Designing a minibinder for a tail assembly chaperone

The surface this binder covers combines a patch of helices with an extended stretch rich in proline and alanine. It belongs to the target, a tail assembly chaperone E/41/14-like protein.

Target sequence: MANLLKGEVPLILSDKREFTLVFDMDALIEAEGVYRKPMHVMAADASAGFMGATRAMLFGALQAHHPGVSLKDVSEMLKGDTLAITEALTKALDQSMPPPAKASAGGKAAVAPRPGRTSGANGAKRSSTRTASGG

Starting binder, 93 residues: SNFYYVDKDDRDGFRIDFSKKGLTARAYIFAKDGNMSSIKNVQEVWIHDDKVYFIAKDKNGELEVYEYPLSDYYFLIRASNGESVVLPPPEDQ

Every structure and effect described here comes from comparing computed models, and none was measured. Each candidate adds edits to the working design, the best binder so far.

Problem: If the N60D candidate were made, would it lose grip on the target?

Solution: No, its predicted grip stays about the same. Neither asparagine nor aspartate keeps contact with the target from this binder loop, so the new charge has no evident partner. The starting binder remains the working design.

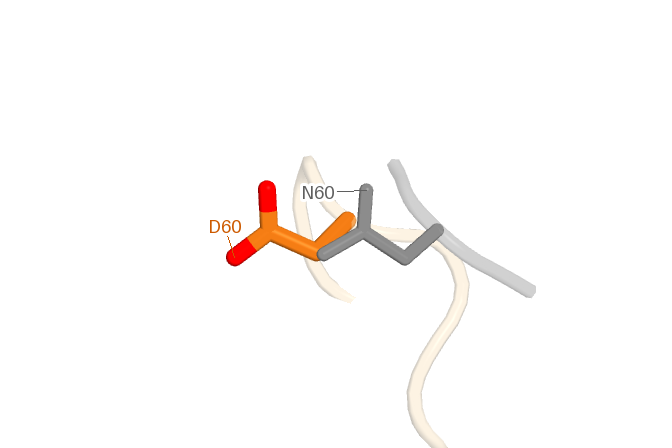
N60D, with the old side chain gray and the new one orange; target residues, blue in other close-ups, are too distant to appear. The close-ups each come from a single predicted structure, whose polar contacts are dashed; a bond that most other predictions lack is treated as absent in the text.

Problem: Should G13D with V65L be avoided?

Solution: Not necessarily; the pair is predicted to be neutral. Binder loop residue D13 only grazes the target. On strand 7, L65 lies against target A109 and A112, but trades a backbone hydrogen bond with A109 for one with S104. The changes may offset each other, and neither edit is kept.

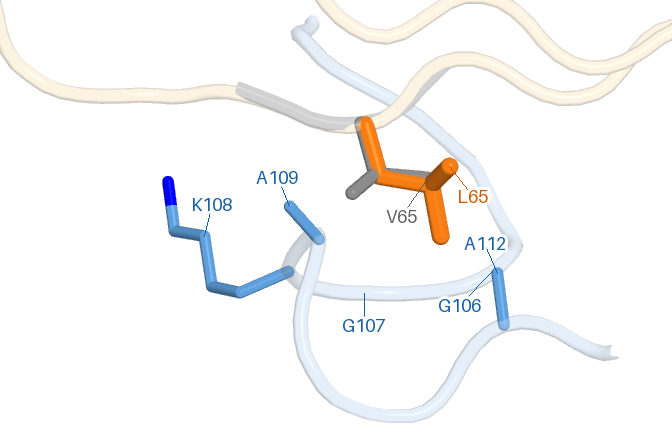
V65L near target K108, A109 and A112, with the old binder overlaid on the new pose.

Problem: Does V65L with Y68E raise, lower or preserve binding?

Solution: It preserves predicted binding. L65 pairs its backbone with target A103 and S104. Further along strand 7, glutamate gives up the tyrosine's contact with target G106 and G107 and only brushes P100. A gain and a loss may cancel, and the working design stands.

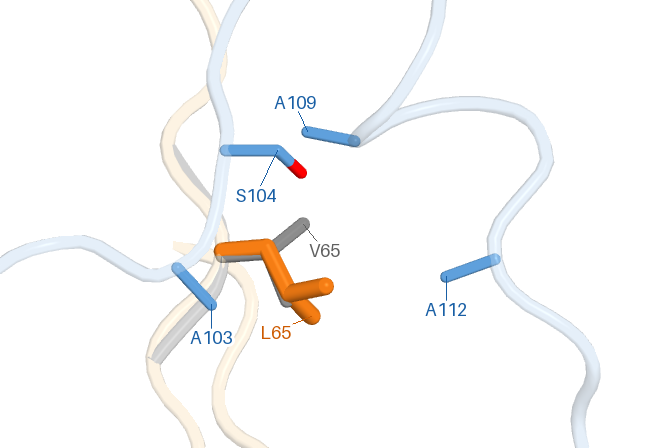
V65L beside target A103, S104, A109 and A112, with the old binder overlaid on the new pose.

Problem: Would Y28W loosen the binder's grip?

Solution: Yes, its predicted grip loosens greatly. On strand 3, tyrosine rests against target L93, D94 and M97 and hydrogen-bonds to D94. The tryptophan candidate cannot be placed reliably, so we can only infer that the larger ring, which lacks the hydroxyl, fits poorly. The edit is dropped.

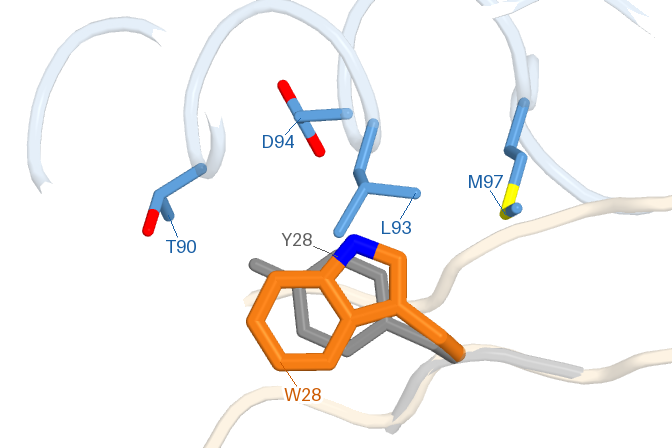
Y28W with target T90, L93, D94 and M97.

Problem: Should F3I with Y28R be avoided?

Solution: No, it boosts predicted binding. R28 keeps contact with target L93 and M97 and forms a salt bridge with D94. Arginine's flexible stem and positive tip plausibly suit this mix of nonpolar and acidic neighbors. On strand 1, I3 meets target A44 and A48, where phenylalanine had no lasting contact. Either edit could be responsible, and both enter the working design.

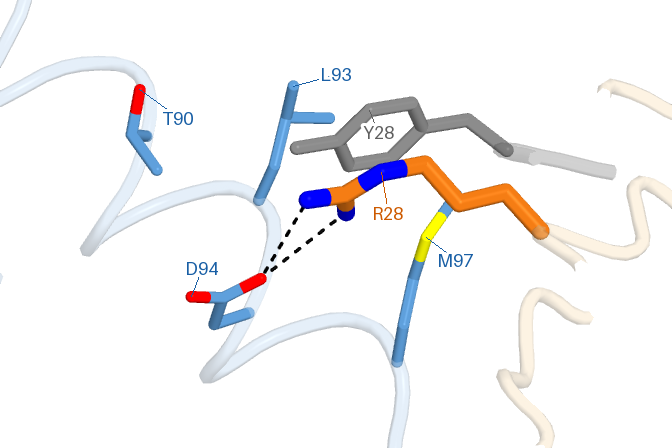
Y28R with target T90, L93, D94 and M97.

Problem: Does P88E raise, lower or preserve binding?

Solution: It raises predicted binding. The binder's loop proline offered target H40 a backbone hydrogen bond, while glutamate both hydrogen-bonds to the histidine and lies against it. A longer polar side chain seems to suit that ring, although the binder also shifts position. P88E is carried forward.

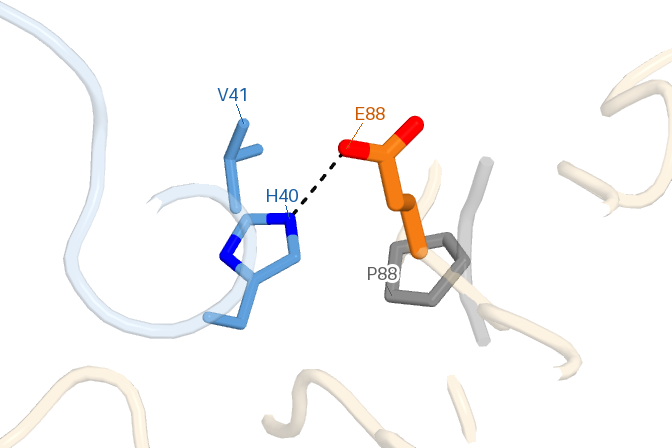
P88E beside target H40 and V41.

Problem: If the R15K candidate were made, would it lose grip?

Solution: No, its modelled grip is about the same. On strand 2, arginine sits near the similarly positive target R114. Lysine leaves that pairing but hardly reaches target K125, so little seems to be gained. The binder keeps R15.

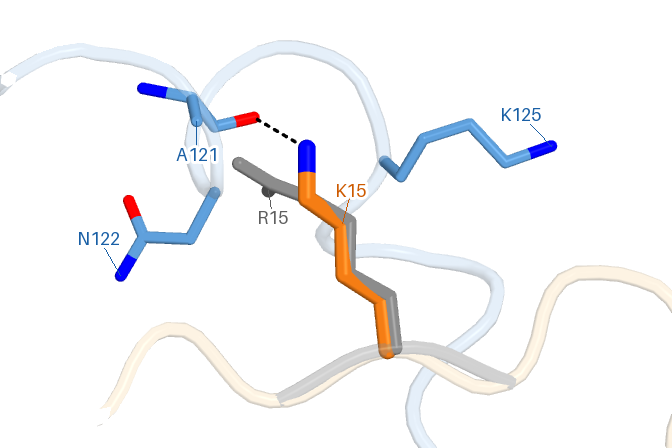
R15K near target A121, N122 and K125, with the old binder overlaid on the new pose.

Problem: Should S38E be avoided?

Solution: Yes, predicted binding drops sharply. On strand 4, the small serine hydrogen-bonds to the backbone of target M97 and pairs its own backbone with P98. No dependable arrangement emerges with glutamate, which might crowd this close approach or repel nearby target D94. Serine stays.

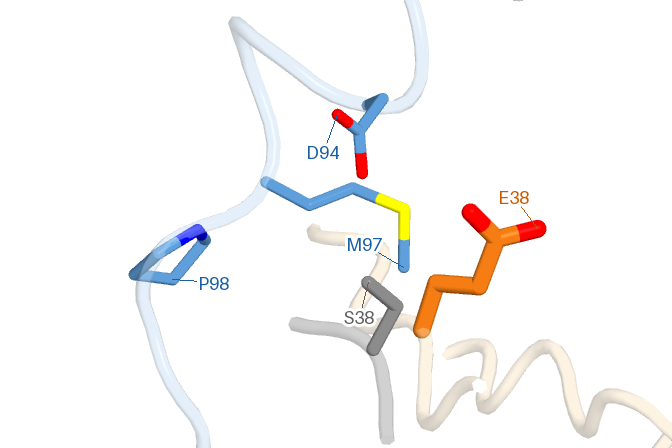
S38E with target D94, M97 and P98.

Problem: Does G13D with R78V raise, lower or preserve binding?

Solution: It raises computed binding, though the contacts do not explain why. Binder position 13 has no lasting partner before or after. On strand 8, valine loses arginine's hydrogen bond to target S47 and only skims that residue. The binder shifts, neither edit can be credited alone, and both join the working design.

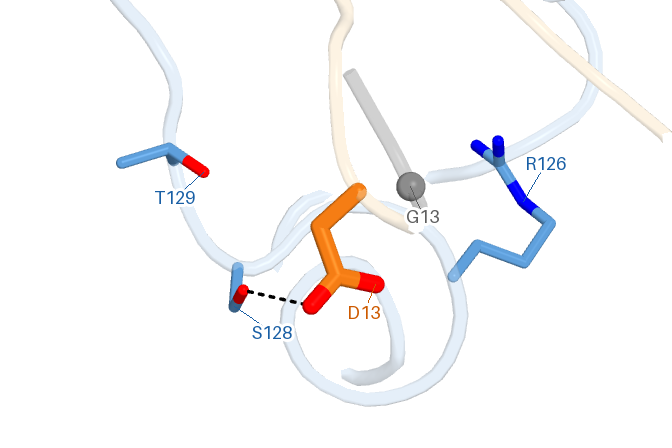
G13D with target R126, S128 and T129, with the old binder overlaid on the new pose.

Problem: Would V65L with Y68L loosen the binder's grip?

Solution: No, its predicted grip tightens. Where valine by now made only glancing contact, L65 settles against target A103, A109 and A112 and pairs its backbone with A103 and S104. Position 68 moves from target G106 to P100, a nonpolar partner for leucine, and binder L63 gains a backbone bond to target G106. Earlier pairs containing V65L were neutral, so the gain may depend on L68 or on the intervening edits. Both leucines are kept.

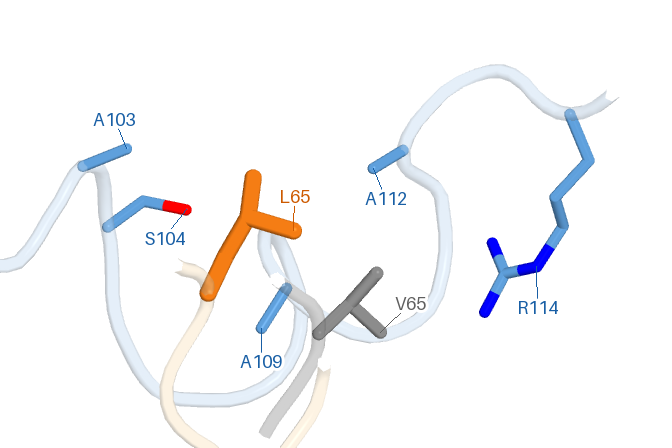
V65L among target A103, S104, A109, A112 and R114.

Problem: Should I29W be avoided?

Solution: Yes, predicted binding falls steeply. On strand 3, tryptophan presses on target P100, which isoleucine scarcely reached. However, binder S37 loses that proline, and the backbone bonds from binder S38 to target P98 and binder L63 to target G106 disappear. The bulky ring probably makes its contact at the expense of others, and it is not adopted.

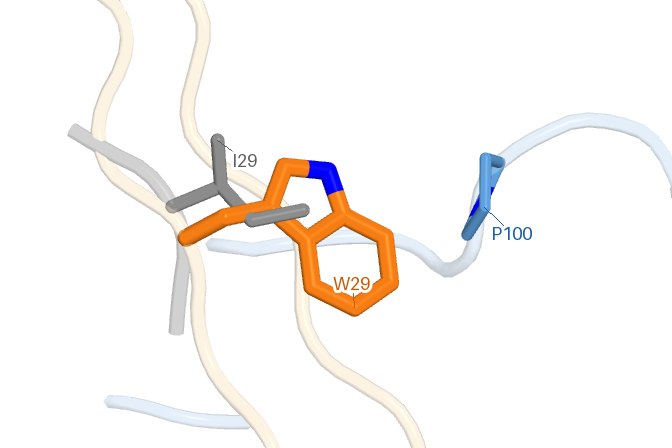
I29W beside target P100.

Problem: Does R15N with D17V raise, lower or preserve binding?

Solution: It lowers predicted binding. Despite their like charges, binder R15 lay against target R114, whereas both new strand 2 residues only graze the target. Binder E88 also loses its hydrogen bond to target H40. These losses may outweigh any relief from repulsion, and the pair is discarded.

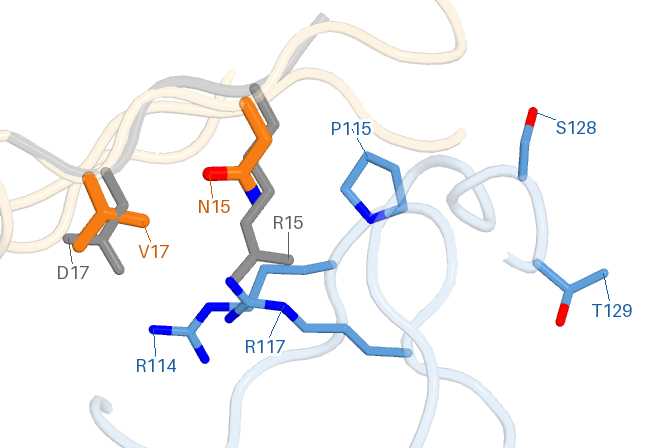
R15N and D17V near target R114, P115 and R117.

Problem: If a candidate carried D10N and L70I, would it lose grip?

Solution: No, its expected grip hardly changes. Both edits lie in binder loops, apparently too peripheral to matter much: N10 brushes target S128, and position 70 remains without a regular partner. Neither is carried forward.

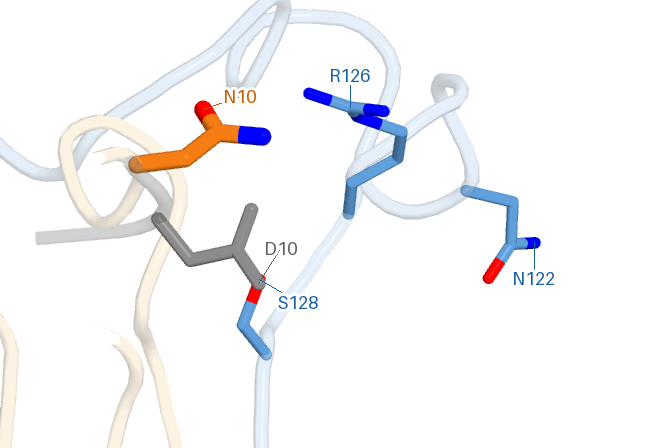
D10N near target N122, R126 and S128.

Problem: Should K20E be avoided?

Solution: Not necessarily; it is predicted to be neutral. This binder loop position holds no target residue with either charge, which probably explains the tolerance. The working design is unchanged.

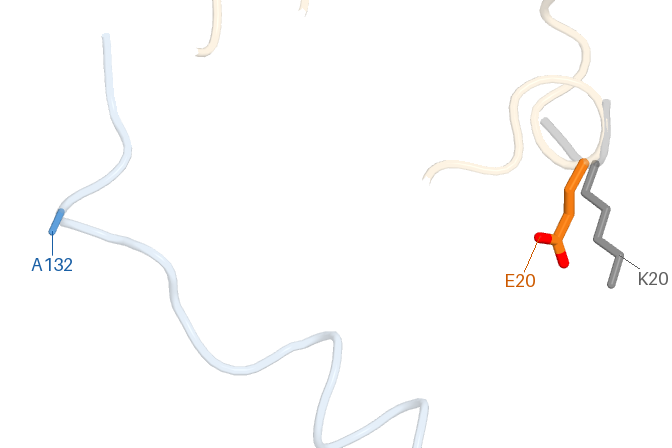
K20E with target A132.

Problem: Does S38V with Y74N raise, lower or preserve binding?

Solution: It preserves modelled binding. V38 loses the hydrogen bonds to target M97 but still rests on it and keeps the backbone pairing with P98. Compact valine appears to fit where glutamate did not. On strand 8, N74 retains the tyrosine's contact with target H40 and adds a hydrogen bond, possibly compensating. Neither edit is kept.

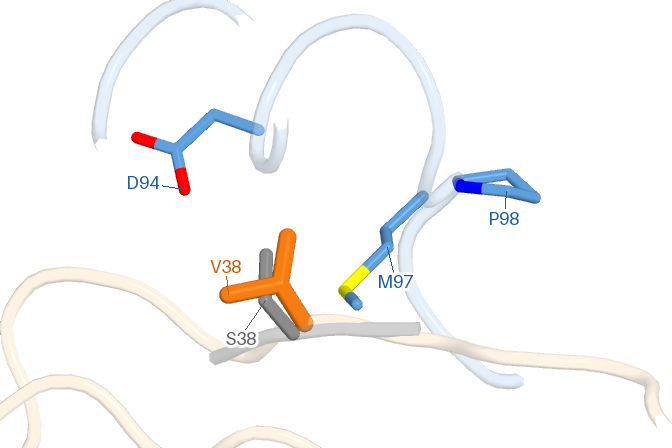
S38V with target D94, M97 and P98.

Problem: Would L65F with V86N loosen the binder's grip?

Solution: Yes, its predicted grip loosens. F65 loses leucine's packing against target A103 and A112 and its backbone bond to S104, while binder L63 lets go of target G106 and A110. Position 86, on strand 9, makes only faint contact either way. The rigid ring may disturb strand 7, though the edits are not separated. Both are dropped.

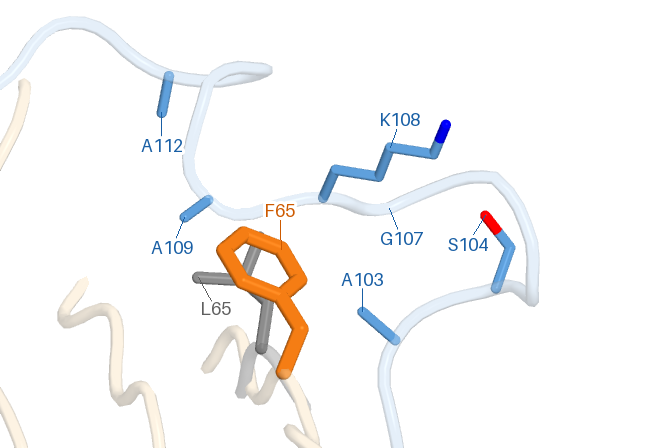
L65F among target A103, S104, A109 and A112.

Problem: Should Y66S with L76Y be avoided?

Solution: Yes, computed binding drops greatly. On strand 7, Y66 spanned target P100, A101 and K102, whereas the small serine meets only A103. On strand 8, Y76 keeps target A43 and A44 and adds S47, but binder S38 and L63 lose backbone bonds to the target. Lost coverage, added bulk or both could be the cause. The working design stands.

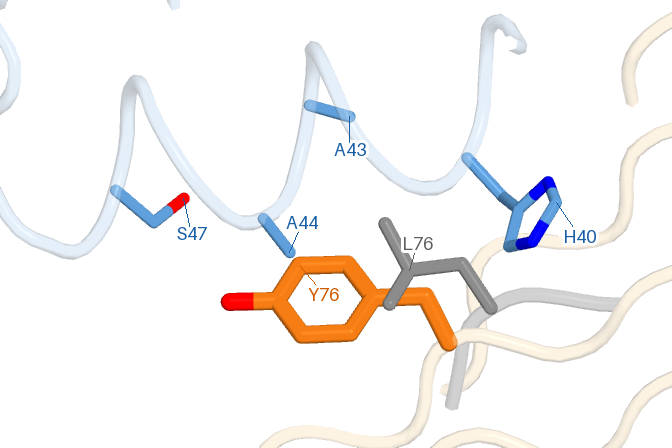
L76Y beside target H40, A43, A44 and S47.

The best design carries F3I, G13D, Y28R, V65L, Y68L, R78V and P88E. It is predicted to bind far better than the starting binder, and its interface is modelled with confidence.

Final sequence: SNIYYVDKDDRDDFRIDFSKKGLTARARIFAKDGNMSSIKNVQEVWIHDDKVYFIAKDKNGELELYELPLSDYYFLIVASNGESVVLEPPEDQ

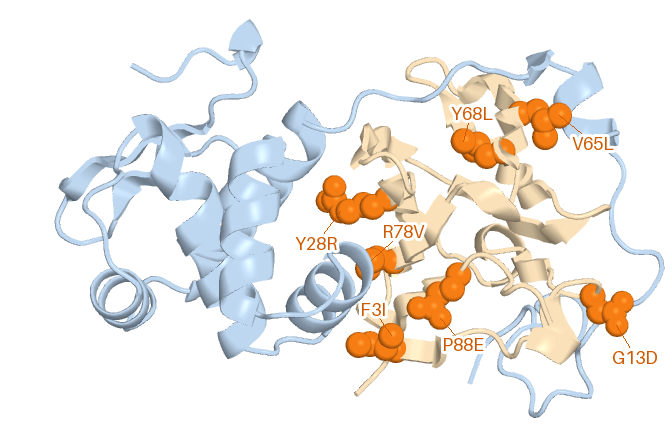
The final complex, with the target pale blue, the binder pale orange and side chains that differ from the start as orange spheres.

What, then, does this target want? Against its helices, the predictions favor nonpolar contact edged with polar partners. Binder R26 and R28 pair with target D94, and binder F30 and M36 cover target M97. Binder I3 and L76 meet the target's alanines, and binder E88 hydrogen-bonds to target H40.

Along the extended stretch, the predictions favor backbone pairing supported by well-sized binder side chains: a compact, uncharged residue at 38, leucines at 65 and 68, and aromatic rings at 46 and 66. They disfavor tryptophan at 28 or 29 and glutamate at 38, as well as the pairs R15N with D17V, L65F with V86N, and Y66S with L76Y. Charge changes at binder loop positions 10, 20 and 60 offer little, and an added contact is expected to be a poor trade when it unsettles the backbone pairing around both 38 and 63.